Interviewer: How does a nanobody grip a patch where acidic and basic side chains sit among hydrophobic ones and exposed backbone? That is the problem posed by this helix-turn-helix transcriptional regulator from Eubacteriales.

The target is: MGKELQKRKERRGNTLHVDVNRLKGKTVERGMTGEEMAKELGISQSTYYRKLGSGGVTFTLAQTFKIADILNLSESERIAIFFAD

The starting nanobody is: QVQLQESGGGLVQPGGSLRLSCAASGRSSRISVMGWFRQAPGKGREFVASIRWVGGITDYTDSVKGRFTISRDNAKNTMYLQMNNLKPEDTATYYCARRERFYGYRDPENYDHWGQGTQVTVSS

Structure prediction before any mutation:
Amino acid sequence: MGKELQKRKERRGNTLHVDVNRLKGKTVERGMTGEEMAKELGISQSTYYRKLGSGGVTFTLAQTFKIADILNLSESERIAIFFAD
Amino acid sequence: QVQLQESGGGLVQPGGSLRLSCAASGRSSRISVMGWFRQAPGKGREFVASIRWVGGITDYTDSVKGRFTISRDNAKNTMYLQMNNLKPEDTATYYCARRERFYGYRDPENYDHWGQGTQVTVSS
Repeated sequence: MGKELQKRKERRGNTLHVDVNRLKGKTVERGMTGEEMAKELGISQSTYYRKLGSGGVTFTLAQTFKIADILNLSESERIAIFFAD
Repeated sequence: QVQLQESGGGLVQPGGSLRLSCAASGRSSRISVMGWFRQAPGKGREFVASIRWVGGITDYTDSVKGRFTISRDNAKNTMYLQMNNLKPEDTATYYCARRERFYGYRDPENYDHWGQGTQVTVSS
């Protein structure tokens, strides 16, 4: 499991590349609203939607870990969302 | 106010089964989680299992996977823990708890609402 993440990091140089559509899709799949995601992250709803609208590149690393916990993401889902090609 | 009351504990032989119940009062938010924790003498409370209000997503500590099943009856506002193939190391006081957030649900220090506990003893 860590080998695939390591390979993506090596190709990308640890650059965060967010698949915002997959993040939104997983959010809907888990039955969550954007307002609830913002509350879980400790940010305003407007800030959350602004981060999504900016391609997710302004999420901090800590926020990506919280999102993975909040949405109960598998390792493959974490890679697909936050280390997208 | 949220009030939680556990029941269903008891003495059972190894390999046996028990079903714990946690009757809850008060409203649940969509982002709440209910959990079971256990505490053996001289040890801290440890996470056993959880179930989320939204989506019914469950989680378990590794040592109980395949043996314990958490479930919820929304009409009765009651959570259950079915414990099968019980082992002596499962002996503990079992507590139900509620948290109004998803993140950090494995950490007992994040829970503000607790039941009184019910004793489970697994002994020959």

Designer: Every structure and effect here comes from a computed model of the interface, not from measurement. Numbering runs sequentially along each chain, without an antibody scheme. Each variant is compared with the parent, the best design so far.

Interviewer: What does Arg101Tyr, in CDR3, do to binding strength?

Designer: Predicted strength decreases. The arginine rests against target Glu40, and the tyrosine variant cannot be placed reliably. Losing a positive charge beside that acid may contribute.

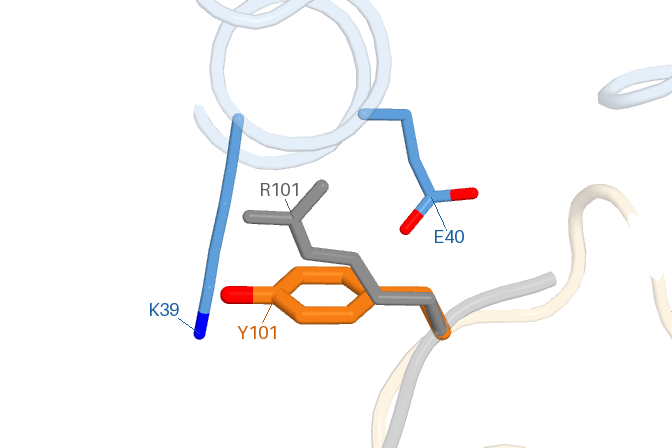
Arg101Tyr on the parent's pose, with the old side chain gray, the new one orange, and target Lys39 and Glu40 blue. Only one of the repeated predictions is pictured each time, with dashes for its possible hydrogen bonds; the description keeps to bonds found in a majority of the models.

Interviewer: Will Arg52Tyr, in CDR2, let the binder engage more strongly?

Designer: No, far less strongly, the model predicts. Arginine hydrogen-bonds to the backbone of target Asp69 and Ile70, a span that one tyrosine hydroxyl probably cannot match. No dependable pose emerges.

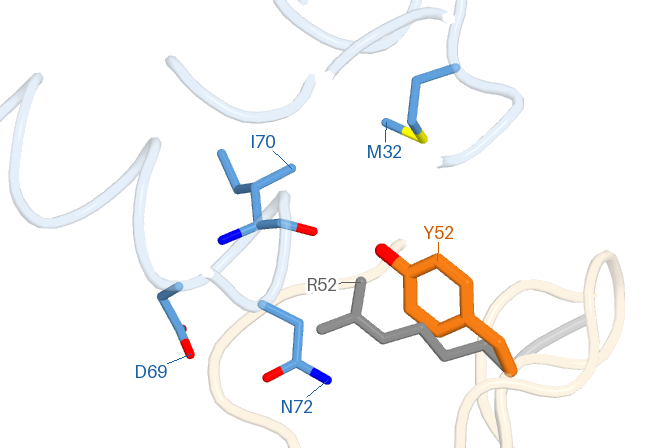
Arg52Tyr on the parent's pose, near target Asp69 and Ile70.

Interviewer: Does Ile57Asn, also in CDR2, leave binding intact?

Designer: No, it impairs predicted binding. Isoleucine lies against the target's Arg30, and polar asparagine may pack less well there, though its placement is uncertain.

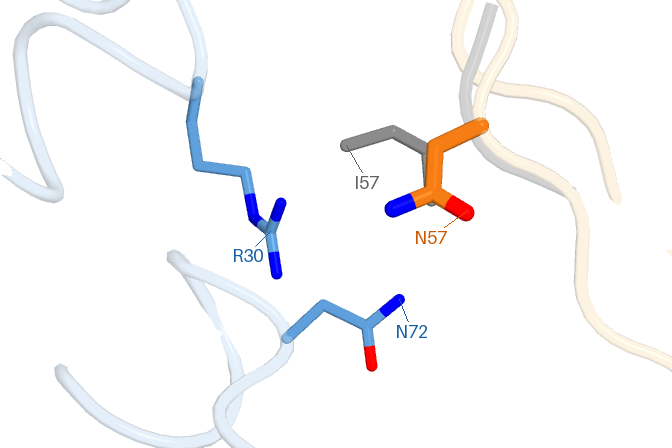
Ile57Asn on the parent's pose, near target Arg30 and Asn72.

Interviewer: What is the impact of Ile31Ala+Arg52Asn+Gly104Asp, spanning all three loops?

Designer: Computed binding strength falls sharply, with no trustworthy pose. In the parent, Ile31 touches target Met32, Glu36 and Lys39, Arg52 holds the target backbone, and the backbone of Gly104 bonds to target Asp69. Shorter side chains and an acid beside an acid could each hurt.

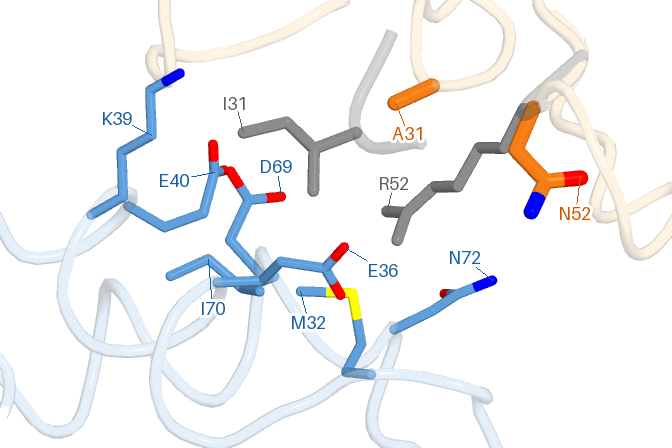
Ile31Ala+Arg52Asn on the parent's pose, near target Met32, Glu36, Asp69 and Ile70.

Interviewer: Will Gly55Asn+Arg101His+Phe102Leu engage the target more strongly?

Designer: Yes, far more strongly by prediction, and this becomes the parent. His101 hydrogen-bonds to target Glu40, where arginine only packed. Leu102 keeps phenylalanine's contact with target Met32 and backbone bond to Glu40, and also reaches target Ile70. In CDR2, Asn55 grazes target Arg30, where glycine had no lasting contact. Binder Ile31 trades its former partners for Glu40, against which binder Tyr103 now also packs. CDR3 seems to fit better, but no single substitution can take the credit.

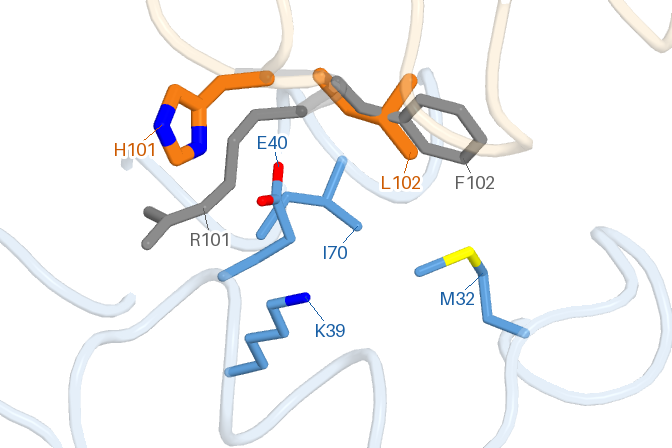
Arg101His+Phe102Leu beside target Met32, Glu40 and Ile70.

Interviewer: Does Tyr103Trp, in CDR3, preserve binding?

Designer: Yes, and predicted binding improves, so it is carried forward. Tyrosine lies against target Glu40 and Lys66. Tryptophan keeps both, adds target Ile70 and hydrogen-bonds to the Glu40 backbone. Its broad ring and NH donor plausibly suit this partly hydrophobic, partly polar surface.

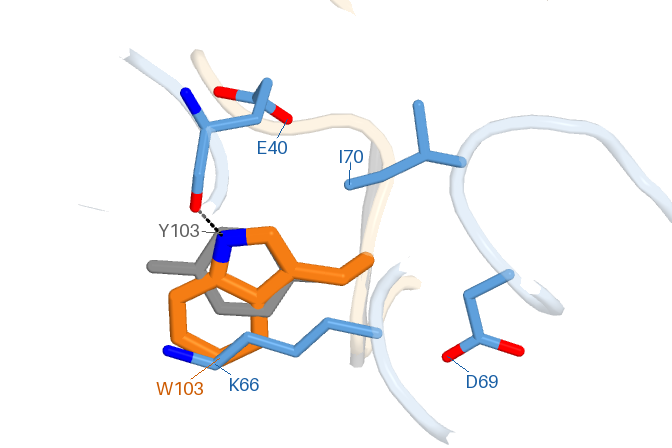
Tyr103Trp beside target Glu40, Lys66 and Ile70.

Interviewer: How does the neighbouring Gly104Lys affect binding strength?

Designer: Modelled strength decreases. The backbone bond to target Asp69 survives, and binder Arg30 gains packing against target Glu36, so the contacts don't explain the loss. The loop may depend on glycine's flexibility.

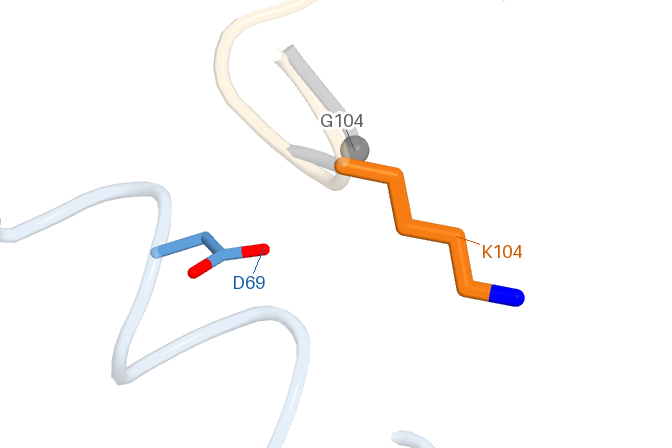
Gly104Lys beside target Asp69.

Interviewer: Will Arg52Asn alone tighten the hold?

Designer: No, the expected hold is far weaker, and the pose becomes uncertain. Asparagine can donate hydrogen bonds, but is probably too short to replace arginine's bonds to the backbone of target Asp69 and Ile70.

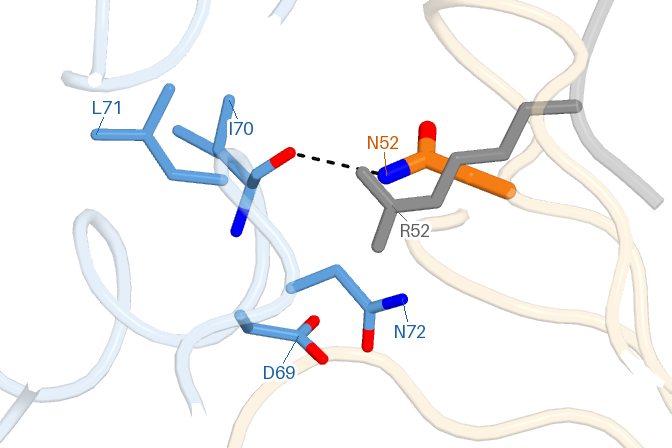
Arg52Asn beside target Asp69, Ile70 and Asn72.

Interviewer: Does binding withstand Ile57Gln+His101Asn+Leu102Trp?

Designer: No, predicted binding is badly impaired. The parent's Ile57 touches target Arg30 and Asn72, its His101 bonds to target Glu40, and its Leu102 sits against target Met32 and Ile70. Tryptophan might crowd that last spot, but with three changes and no reliable pose, that is a guess.

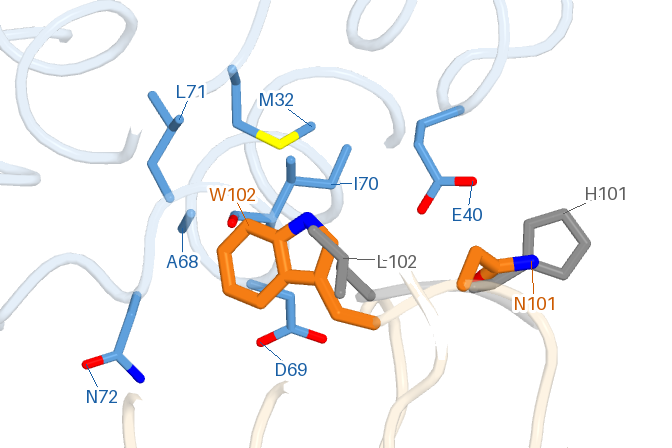
His101Asn+Leu102Trp on the parent's pose, near target Met32, Glu40 and Ile70.

Interviewer: What is the effect of Asn55Ala+His101Arg+Trp103Tyr?

Designer: Computed strength drops steeply, leaving no clear pose. Alanine cannot make the side-chain bond that Asn55 now forms with the backbone of target Arg30. The other two restore starting residues, presumably giving up histidine's bond to target Glu40 and tryptophan's wider packing.

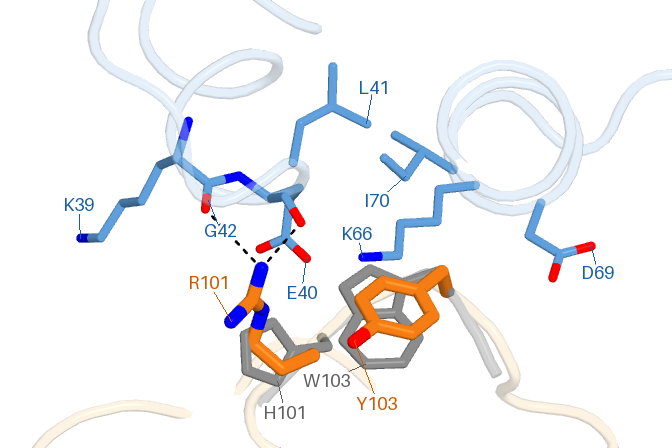
His101Arg+Trp103Tyr beside target Glu40, Lys66 and Ile70.

Interviewer: Will Asn55Thr make the binder engage more strongly?

Designer: Yes, more strongly in the model, and it joins the parent. Yet asparagine's bond to the backbone of target Arg30 disappears, threonine finds no consistent partner, and binder Arg106 comes near the similarly charged target Arg78. These contacts don't account for the gain.

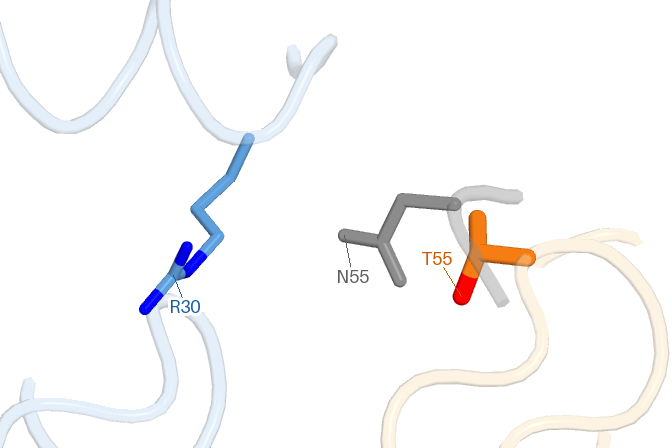
Asn55Thr beside target Arg30.

Interviewer: On this parent, does Arg52Tyr leave binding intact?

Designer: No, it impairs predicted binding. Tyrosine bonds to the backbone of target Asp69 but loses Ile70, which suggests that arginine's double grip matters. Binder Ile31 and Ile57 gain contacts with target Met32 and Arg30 respectively, and binder Arg106 parts from target Arg78, without making up the difference.

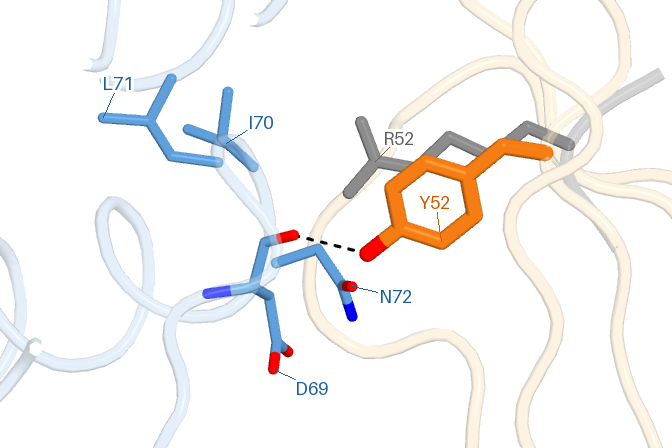
Arg52Tyr beside target Asp69, Ile70 and Asn72.

Interviewer: What does Ile57Leu+Leu102Phe+Tyr105Trp do to binding strength?

Designer: Expected strength decreases greatly. In the parent, Ile57 meets target Asn72, Leu102 meets target Met32 and Ile70, and Tyr105 in CDR3 meets target Asp69. The replacements are chemically similar, so shape or bulk may be responsible, but there is no credible pose to tell from.

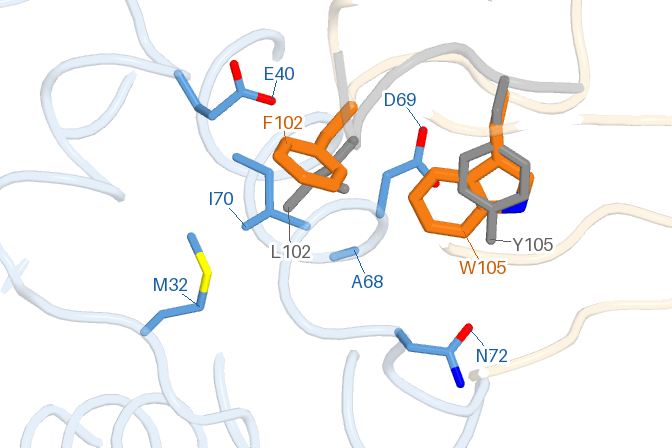
Leu102Phe+Tyr105Trp on the parent's pose, near target Met32, Asp69 and Ile70.

Interviewer: Will Arg30Leu, in the binder's CDR1, strengthen engagement?

Designer: No, predicted engagement is much weaker. Arginine forms a salt bridge with target Glu36 and a hydrogen bond to the backbone of target Gly31. Leucine's side chain can make neither and finds no stable contact. Binder Arg106 again moves away from target Arg78, which doesn't compensate.

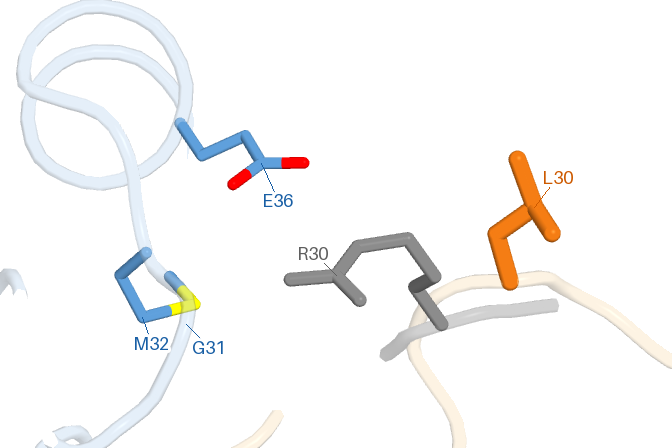
Binder Arg30Leu beside target Gly31, Met32 and Glu36.

Interviewer: Does His101Asp preserve binding?

Designer: No, it severely impairs modelled binding. The hydrogen bond to target Glu40 gives way to two negative charges close together, which probably repel.

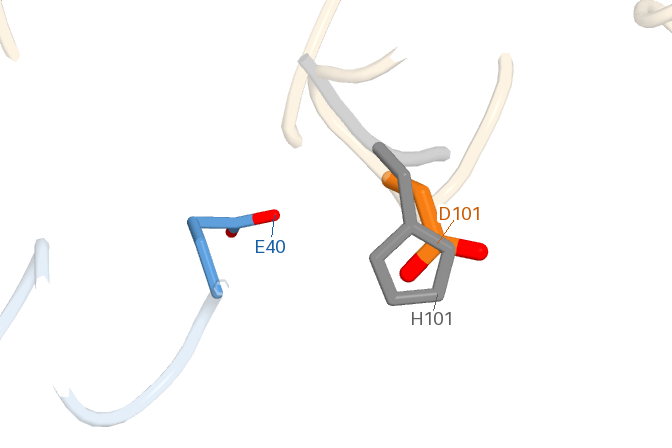
His101Asp beside target Glu40.

Interviewer: How does Asp59Gly+Glu100Arg+Arg106Asp change binding strength?

Designer: Predicted strength falls a long way, and the pose is unresolved. In the parent, Asp59 in CDR2 has no regular target partner. In CDR3, Glu100 only brushes target Glu40, while Arg106 forms a salt bridge with target Asp69 despite lying near Arg78. Reversing that arginine's charge is a plausible cause, though it isn't isolated.

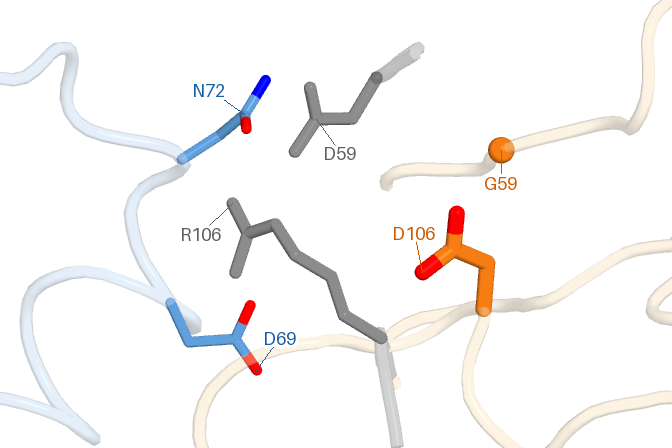
Asp59Gly+Arg106Asp beside target Asp69 and Asn72.

Interviewer: Will Arg52Lys+Ile57Thr+Tyr105Trp give a stronger hold?

Designer: No, a far weaker one is predicted. Lysine keeps the charge but only skims target Asp69, Ile70 and Asn72, without arginine's backbone bonds. Thr57 loses the contact with Asn72, while Trp105 rests on Asp69 as tyrosine does. Binder Trp103 also loses its packing against target Glu40, and binder Gly104 and Arg106 lose their bonds to Asp69. The blame cannot be divided among the three.

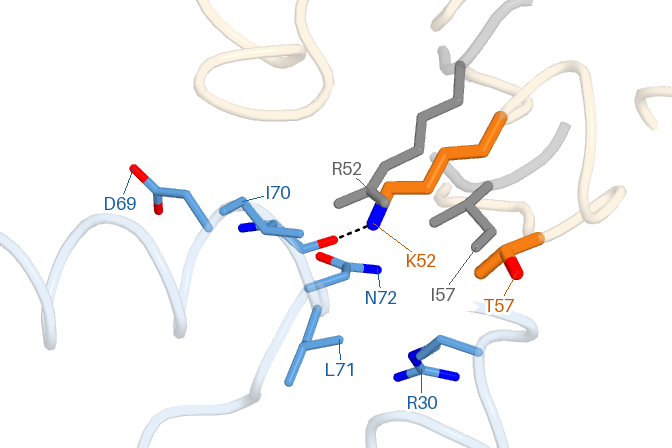
Arg52Lys+Ile57Thr beside target Arg30, Asp69, Ile70 and Asn72.

Interviewer: Which design comes out best overall?

Designer: The one carrying Gly55Thr+Arg101His+Phe102Leu+Tyr103Trp. Its predicted binding is far better than the starting nanobody's, and its interface is modelled with confidence.

Its sequence is: QVQLQESGGGLVQPGGSLRLSCAASGRSSRISVMGWFRQAPGKGREFVASIRWVTGITDYTDSVKGRFTISRDNAKNTMYLQMNNLKPEDTATYYCARREHLWGYRDPENYDHWGQGTQVTVSS

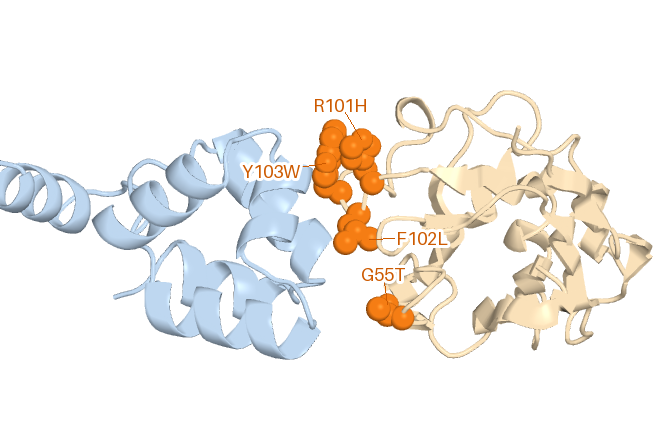
The whole final complex, with the target pale blue, the binder pale orange and side chains that differ from the start as orange spheres.

Interviewer: So what does this target want from a binder?

Designer: The predictions favor two arginine anchors: binder Arg30 for target Glu36 and the Gly31 backbone, and binder Arg52 for the backbone of target Asp69 and Ile70. In CDR3 they favor histidine at 101 to bond with target Glu40, tryptophan at 103 to cover target Glu40, Lys66 and Ile70, and glycine at 104. Leucine at 102 fits against target Met32 and Ile70, and binder Tyr105 and Arg106 meet Asp69, though the evidence for those three comes only from combined substitutions. In CDR2, hydrophobic isoleucine is preferred to asparagine at 57, and threonine is preferred at 55 for reasons the contacts leave open.

They argue against replacing either anchor, putting an acid opposite target Glu40, or placing lysine at 104. More tentatively, they disfavor bulkier rings at 102 and 105 and a reversed charge at 106.